# Fitting a small β-sheet to an SMI1/KNR4 protein

How do you cover a patch of hydrophobic side chains when charged groups lie all around it? Burying nonpolar surface pays, but any charge taken out of water along the way needs a partner. That is the problem posed by our target, an SMI1/KNR4 family protein from Eubacteriales, where aromatic rings and a proline sit among glutamates, an aspartate and lysines.

Here is the target: MENAWKYKIDLKDPQAFAKVETLREIRIPKELRQFIEEHNAATPSNYHFMVGSTERVFGAVLSYDESETEADRVYPALDAIKNKKLIPFAIDPFGNYICYALDKNEVVFWDHETEDVTSTGKNLKQFIENLY

And here is our starting point, an 87-residue minibinder: MLSIEELREALKKIFDEAIEETKSNVEYESGQSGDSLFFDLFRTDPKGPERLLATIGVDGDNYKVRAPRDKRTEELVNKIIERIKKL

The two are predicted to dock like this:
Amino acid sequence: MENAWKYKIDLKDPQAFAKVETLREIRIPKELRQFIEEHNAATPSNYHFMVGSTERVFGAVLSYDESETEADRVYPALDAIKNKKLIPFAIDPFGNYICYALDKNEVVFWDHETEDVTSTGKNLKQFIENLY
Amino acid sequence: MLSIEELREALKKIFDEAIEETKSNVEYESGQSGDSLFFDLFRTDPKGPERLLATIGVDGDNYKVRAPRDKRTEELVNKIIERIKKL
Repeated sequence: MENAWKYKIDLKDPQAFAKVETLREIRIPKELRQFIEEHNAATPSNYHFMVGSTERVFGAVLSYDESETEADRVYPALDAIKNKKLIPFAIDPFGNYICYALDKNEVVFWDHETEDVTSTGKNLKQFIENLY
Repeated sequence: MLSIEELREALKKIFDEAIEETKSNVEYESGQSGDSLFFDLFRTDPKGPERLLATIGVDGDNYKVRAPRDKRTEELVNKIIERIKKL
């Protein structure tokens, strides 16, 4: 039932979150920050989730280190996603992003082909606990 | 059109051949979501940490490659892409 997380790369920059907060003019919720610190770049053993009636894949947590060379970084997602209230934290195998939506404190799915945003209907804790 | 199992076996053959040709110390695991496949490629160094080198997603005739900028990984991934295009 509990996820096994593999391929973690420890965050090295103590200013990693401050840089993103400055760039987006937002504050990253403590719960999200702790999750990223614990699982930076990591891949879960249970990786499926539903978005509406469509099954999707949690590929990996994005690395918040700006200088990261061995994992997908958050910075391309920050460039791609125009809505500054969406904080990307994970990527799927196909280049879509999994984001925290600040306005509703929920996890949403961002489609890179259409730029559509679809709610998972879950907050962060619920989302992670329900990966299957 | 190949079945999902036929596609999986064809891709495994492509990966095995490319790994051998590049003399890469790389393994892979496959995953599936619906009709889409993905493969995680990782380095197997018994003295070092395991590292996810690339993820290759395949959906029908389309594919997507996610790989960090790493010269060793780039050569392997390019050979895989060349072979996938010939399917």

Every structure and effect we will discuss is computed, by comparing predicted interfaces, and none is measured. Each design is built on the best so far, the incumbent, and compared with it.

## The strands around target F94

We begin with E50M+K64G, and the modelled interface deteriorates. In the starting binder, E50 on strand 3 forms a salt bridge with target K6 and lies against target Y7, while K64 on strand 4 leans on target F94. Methionine cannot pair charges, and glycine has no side chain to offer the ring. The variant cannot be placed with confidence, and either mutation could be responsible. We keep the starting design.

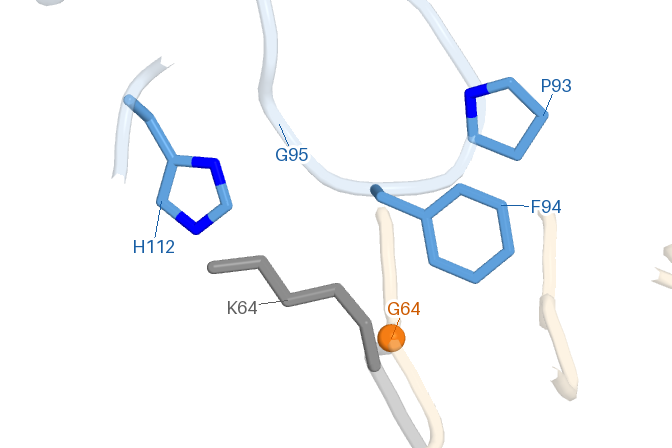
K64G near target P93, F94, G95 and H112, with the old side chain gray, the new one orange and target residues blue. Throughout, dashed lines are the polar contacts of just the one model drawn; the description keeps to bonds found in a majority of the models.

S33L, on strand 1, is predicted to be neutral. The serine hydrogen-bonds to target E55, including its backbone, whereas leucine rests against target E55, R56 and V57. Elsewhere, binder R69 gains a backbone hydrogen bond with target T69, and binder Q32 loses its backbone bond to target H48. Gains and losses seem to cancel, so the incumbent stays.

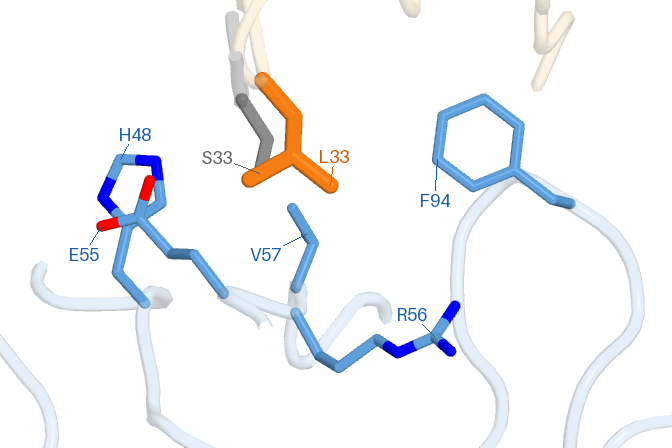
S33L beside target H48, E55, R56, V57 and F94.

S33V+D59E is favored by the calculation and becomes the incumbent. Valine, a natural strand residue, gives up the serine's hydrogen bonds to touch target E55, V57 and F94. On strand 3, D59 had no steady partner, but the longer glutamate reaches F94, despite coming near the like charge of target E113. Binder F38 now meets F94 too, and the backbone bond from binder R69 to target T69 appears. Fuller coverage of the ring may explain the gain, though we cannot divide the credit.

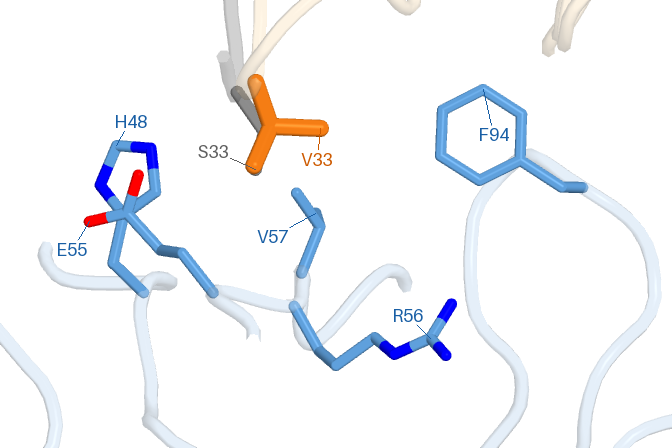
S33V among target H48, E55, R56, V57 and F94.

With V58F, also on strand 3, predicted affinity is about the same. Valine only grazes target F94, and the larger phenylalanine does no more. Binder K64 picks up a contact with target G95, to no clear benefit, and we keep the valine.

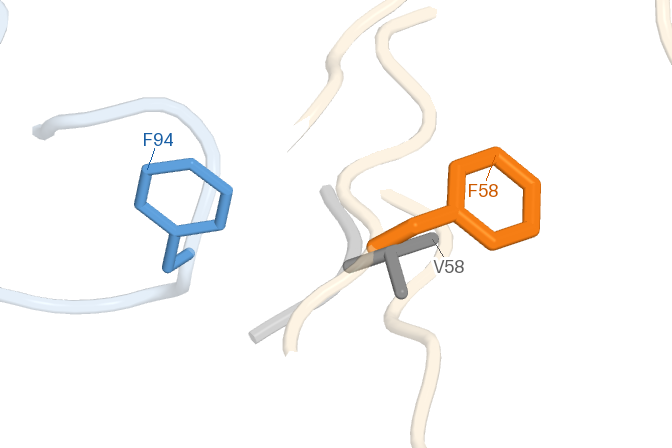
V58F and target F94.

L37K, on strand 2, is strongly disfavored by the calculation. The leucine only brushes target F94, yet with lysine there the model finds no reliable binding arrangement. So small a contact hardly explains this. Perhaps the leucine supports the binder's own fold, and we retain it.

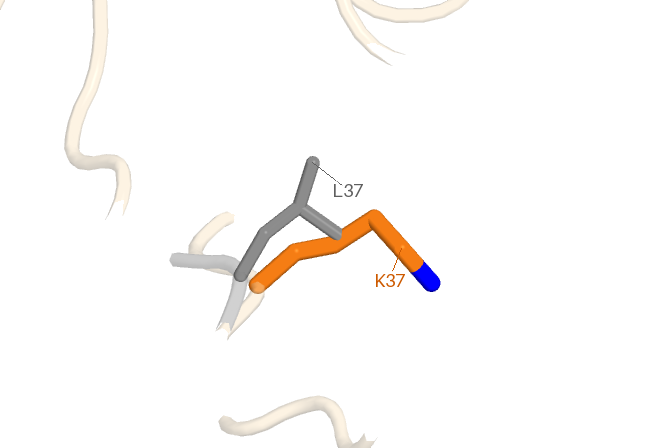
L37K, with no target residue near enough to draw.

## Along strands 3 and 4

Next comes L52Q, which is predicted to be deleterious. Leucine on strand 3 lies against target Y7, and with glutamine the complex becomes too uncertain to read contacts from. A plausible inference is that the amide is a poorer neighbor for the ring and finds nothing to compensate. The incumbent stands.

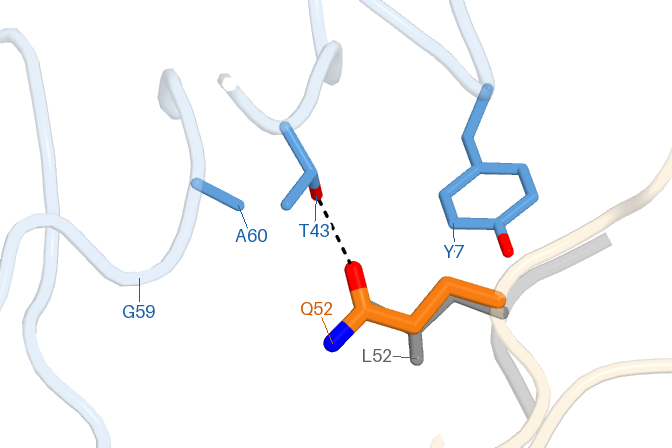
L52Q near target Y7, T43, G59 and A60.

With I56P, the modelled interface deteriorates sharply, and we discard the design. The isoleucine has no lasting target contact, but it sits in strand 3. Proline lacks a backbone NH and fits poorly within a sheet, so distortion of the binder is a likely reason that no convincing complex emerges.

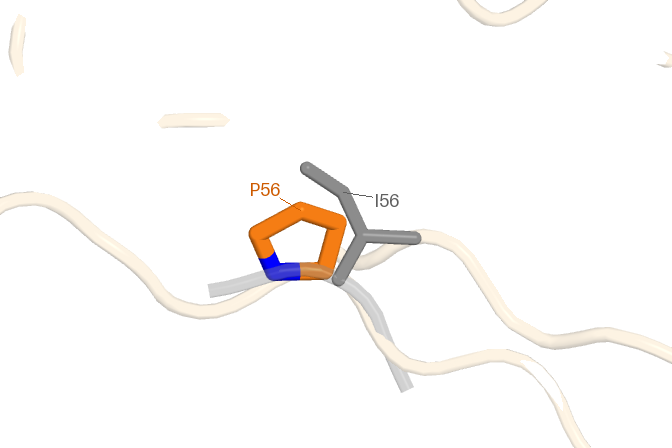
I56P, with no target residue within drawing distance.

K64T is predicted to be beneficial, and we carry it forward. Both lysine and threonine contact target F94, so the partner has not changed. Threonine is short, β-branched and comfortable in a strand, and it may offer the ring a steadier surface than a flexible lysine does.

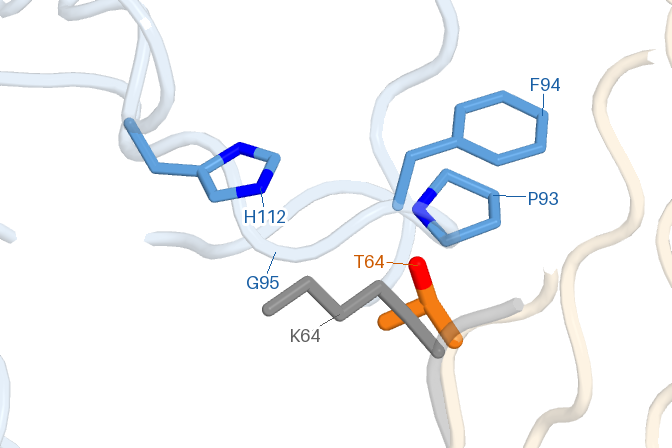
K64T beside target P93, F94, G95 and H112.

For E50Y+R66N, predicted affinity is much lower. Binder E50 again surrenders the charge that pairs with target K6. On strand 4, R66 had been lying against target I91 and P93, forming a salt bridge with D72 and hydrogen-bonding to the backbone of D92. Asparagine is short and polar, a poor cover for that surface. With no trustworthy model of the variant's complex, we cannot apportion the damage, and neither mutation is kept.

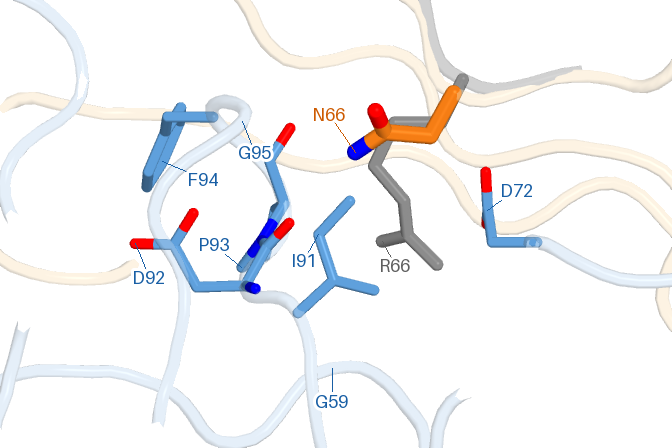
R66N, with the variant laid onto the earlier design's pose, near target D72, I91, D92 and P93.

The modelled interface improves with P49K, giving us a new incumbent. Neither residue at this strand 3 position holds a steady target contact, so the effect looks indirect. Removing proline may relax the strand, and a like-charge approach between binder R69 and target R73 disappears.

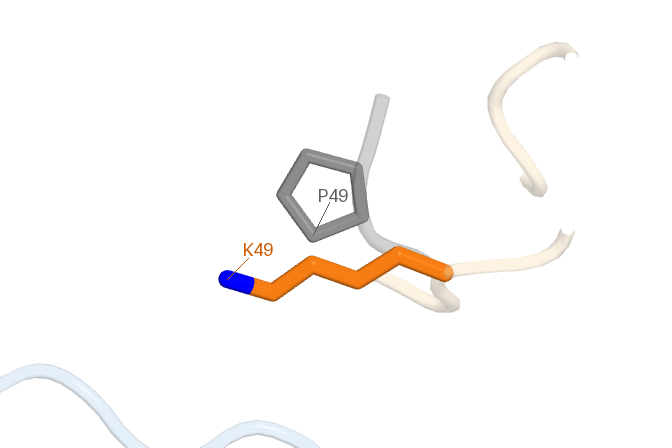
P49K, with the old binder laid onto the new pose and no target residue close enough to draw.

## The patches at target Y7 and P93

The calculation disfavors F42Y+E59D. On strand 2, tyrosine meets target Y7 just as phenylalanine does. At binder position 59, the shorter aspartate no longer crowds target E113, but it scarcely reaches F94. Binder R69 also returns to the vicinity of target R73. Thinner coverage of F94 would fit what we saw earlier, although the added hydroxyl could contribute. We keep F42 and E59.

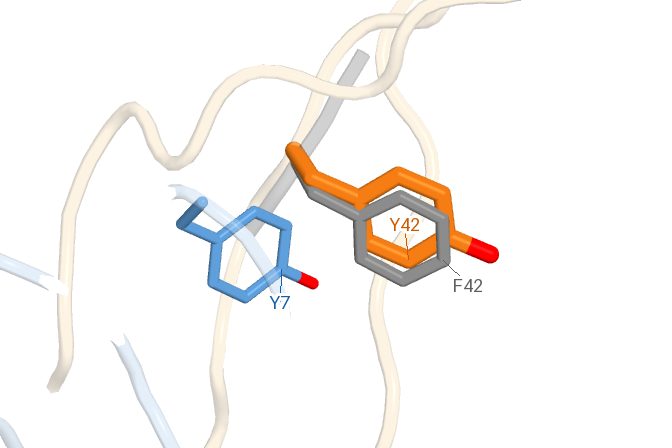
F42Y against target Y7.

Now take L52K+R66L: predicted affinity is higher, and both mutations enter the incumbent. Lysine keeps the leucine's contact with target Y7 and adds hydrogen bonds to target T43 and the backbone of G59. Its hydrocarbon stem can line the ring while its tip reaches polar partners, a combination the shorter glutamine may not manage. Binder L66 gives up the salt bridge to target D72 but still covers I91 and P93. That bridge is evidently dispensable in this pairing, though neither mutation is tested alone.

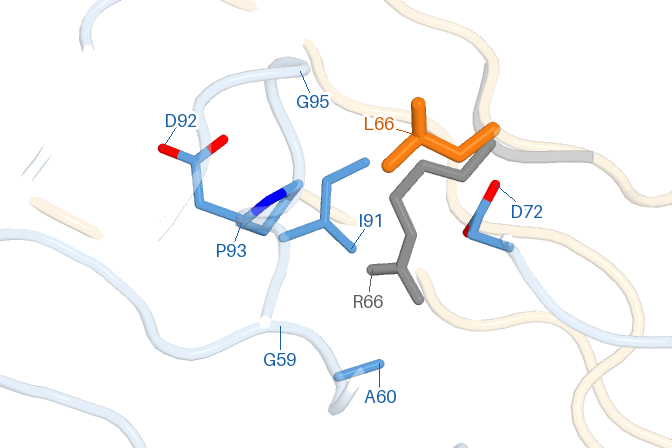
R66L near target D72, I91, D92 and P93.

## The rim and the supporting structure

N62K+P68Q is predicted to be beneficial, and we adopt it. On strand 4, N62 had no regular partner, while lysine forms a salt bridge with target E113. In the loop beyond, P68 touched target E70 and A71, and glutamine retains only E70. The new charge pair is an appealing explanation, but a more flexible loop could also matter.

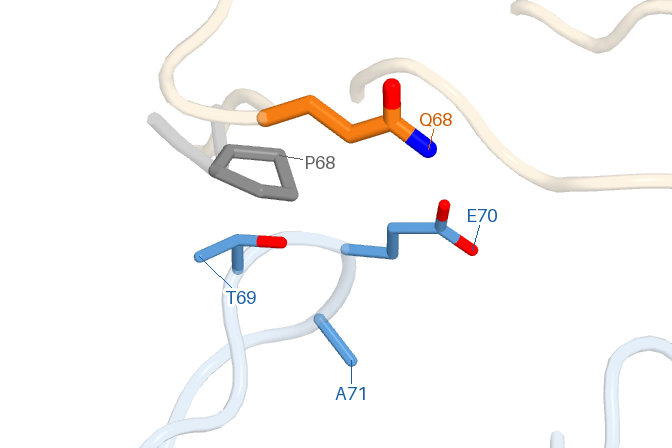
P68Q beside target T69, E70 and A71.

I4V leaves the modelled interface essentially unchanged. Neither side chain engages the target from this spot in helix 1, and the loss of a methyl group appears tolerated. The incumbent remains.

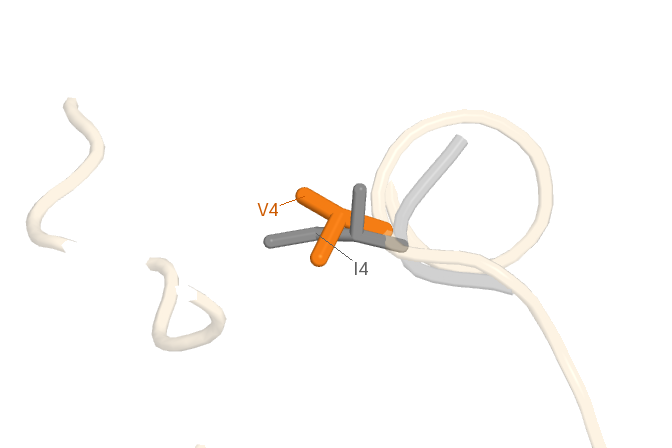
I4V, with no target residue in drawing range.

Q32K+L37G lowers the predicted affinity and is set aside. Lysine on strand 1 preserves the backbone hydrogen bond to target H48, and glycine, like leucine, is only marginally in contact with target F94. But binder F38, next door, loses its hold on that ring. Glycine may loosen strand 2, consistent with a structural role for L37, although we cannot exclude an effect of the lysine.

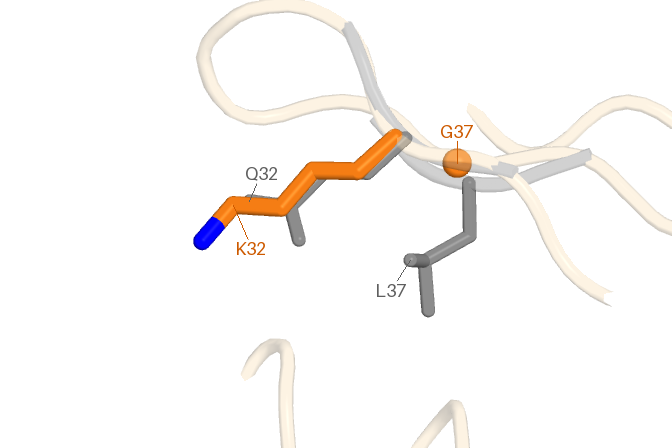
Q32K+L37G, with no target residue near enough to show.

E17D+I81V is predicted to be neutral. These conservative mutations lie in helices 1 and 2, and neither position has a steady target contact before or after. We do not carry them forward.

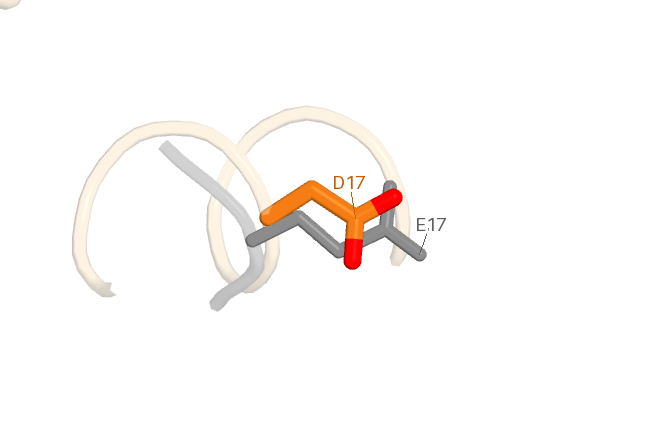
E17D, with no target residue close enough to appear.

## What this surface asks of a binder

The best design overall carries S33V, P49K, L52K, D59E, N62K, K64T, R66L and P68Q. Its interface is confidently modelled, and the calculation favors it by a wide margin over the start.

Its sequence is: MLSIEELREALKKIFDEAIEETKSNVEYESGQVGDSLFFDLFRTDPKGKERKLATIGVEGDKYTVLAQRDKRTEELVNKIIERIKKL

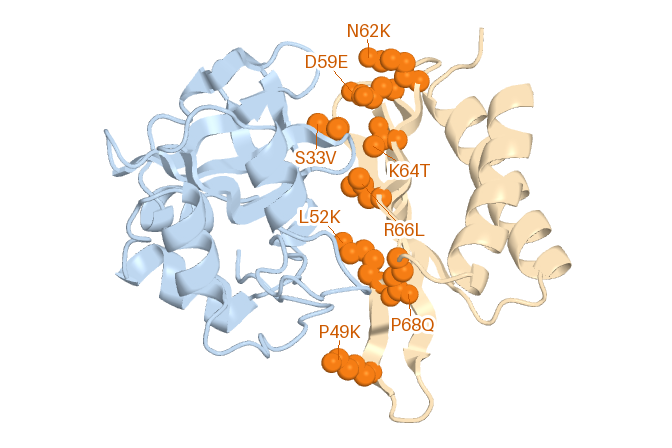
The whole final complex, with the target pale blue, the binder pale orange and the side chains that differ from the start as orange spheres.

The predictions favor a sheet that surrounds target F94, here with binder V33, S36, F38, E59 and T64. Compact β-branched side chains suit positions 33 and 64, and the designs that fare best have glutamate's reach at 59. The aromatic F38 also spans target Y47, V57 and P93, while binder T55 meets P93 and L66 supplies nonpolar cover for both I91 and P93.

Target Y7 is a second anchor, met by binder F42, E50 and K52. At position 52, the favored design combines a long nonpolar stem with a hydrogen-bonding tip. Around the edges, the model pairs opposite charges: binder E29 and E50 with target K6, binder R51 with target E70, and binder K62 with target E113. Binder Q32 adds a backbone hydrogen bond to target H48.

The predictions argue against proline in strand 3, glutamine at 52 and lysine at 37. More tentatively, because these come only from paired mutations, they discourage removing the charge at 50, glycine at 37 or 64, and asparagine at 66. What they favor is close cover for the hydrophobic patches and complementary charges at the rim, all presented on intact strands.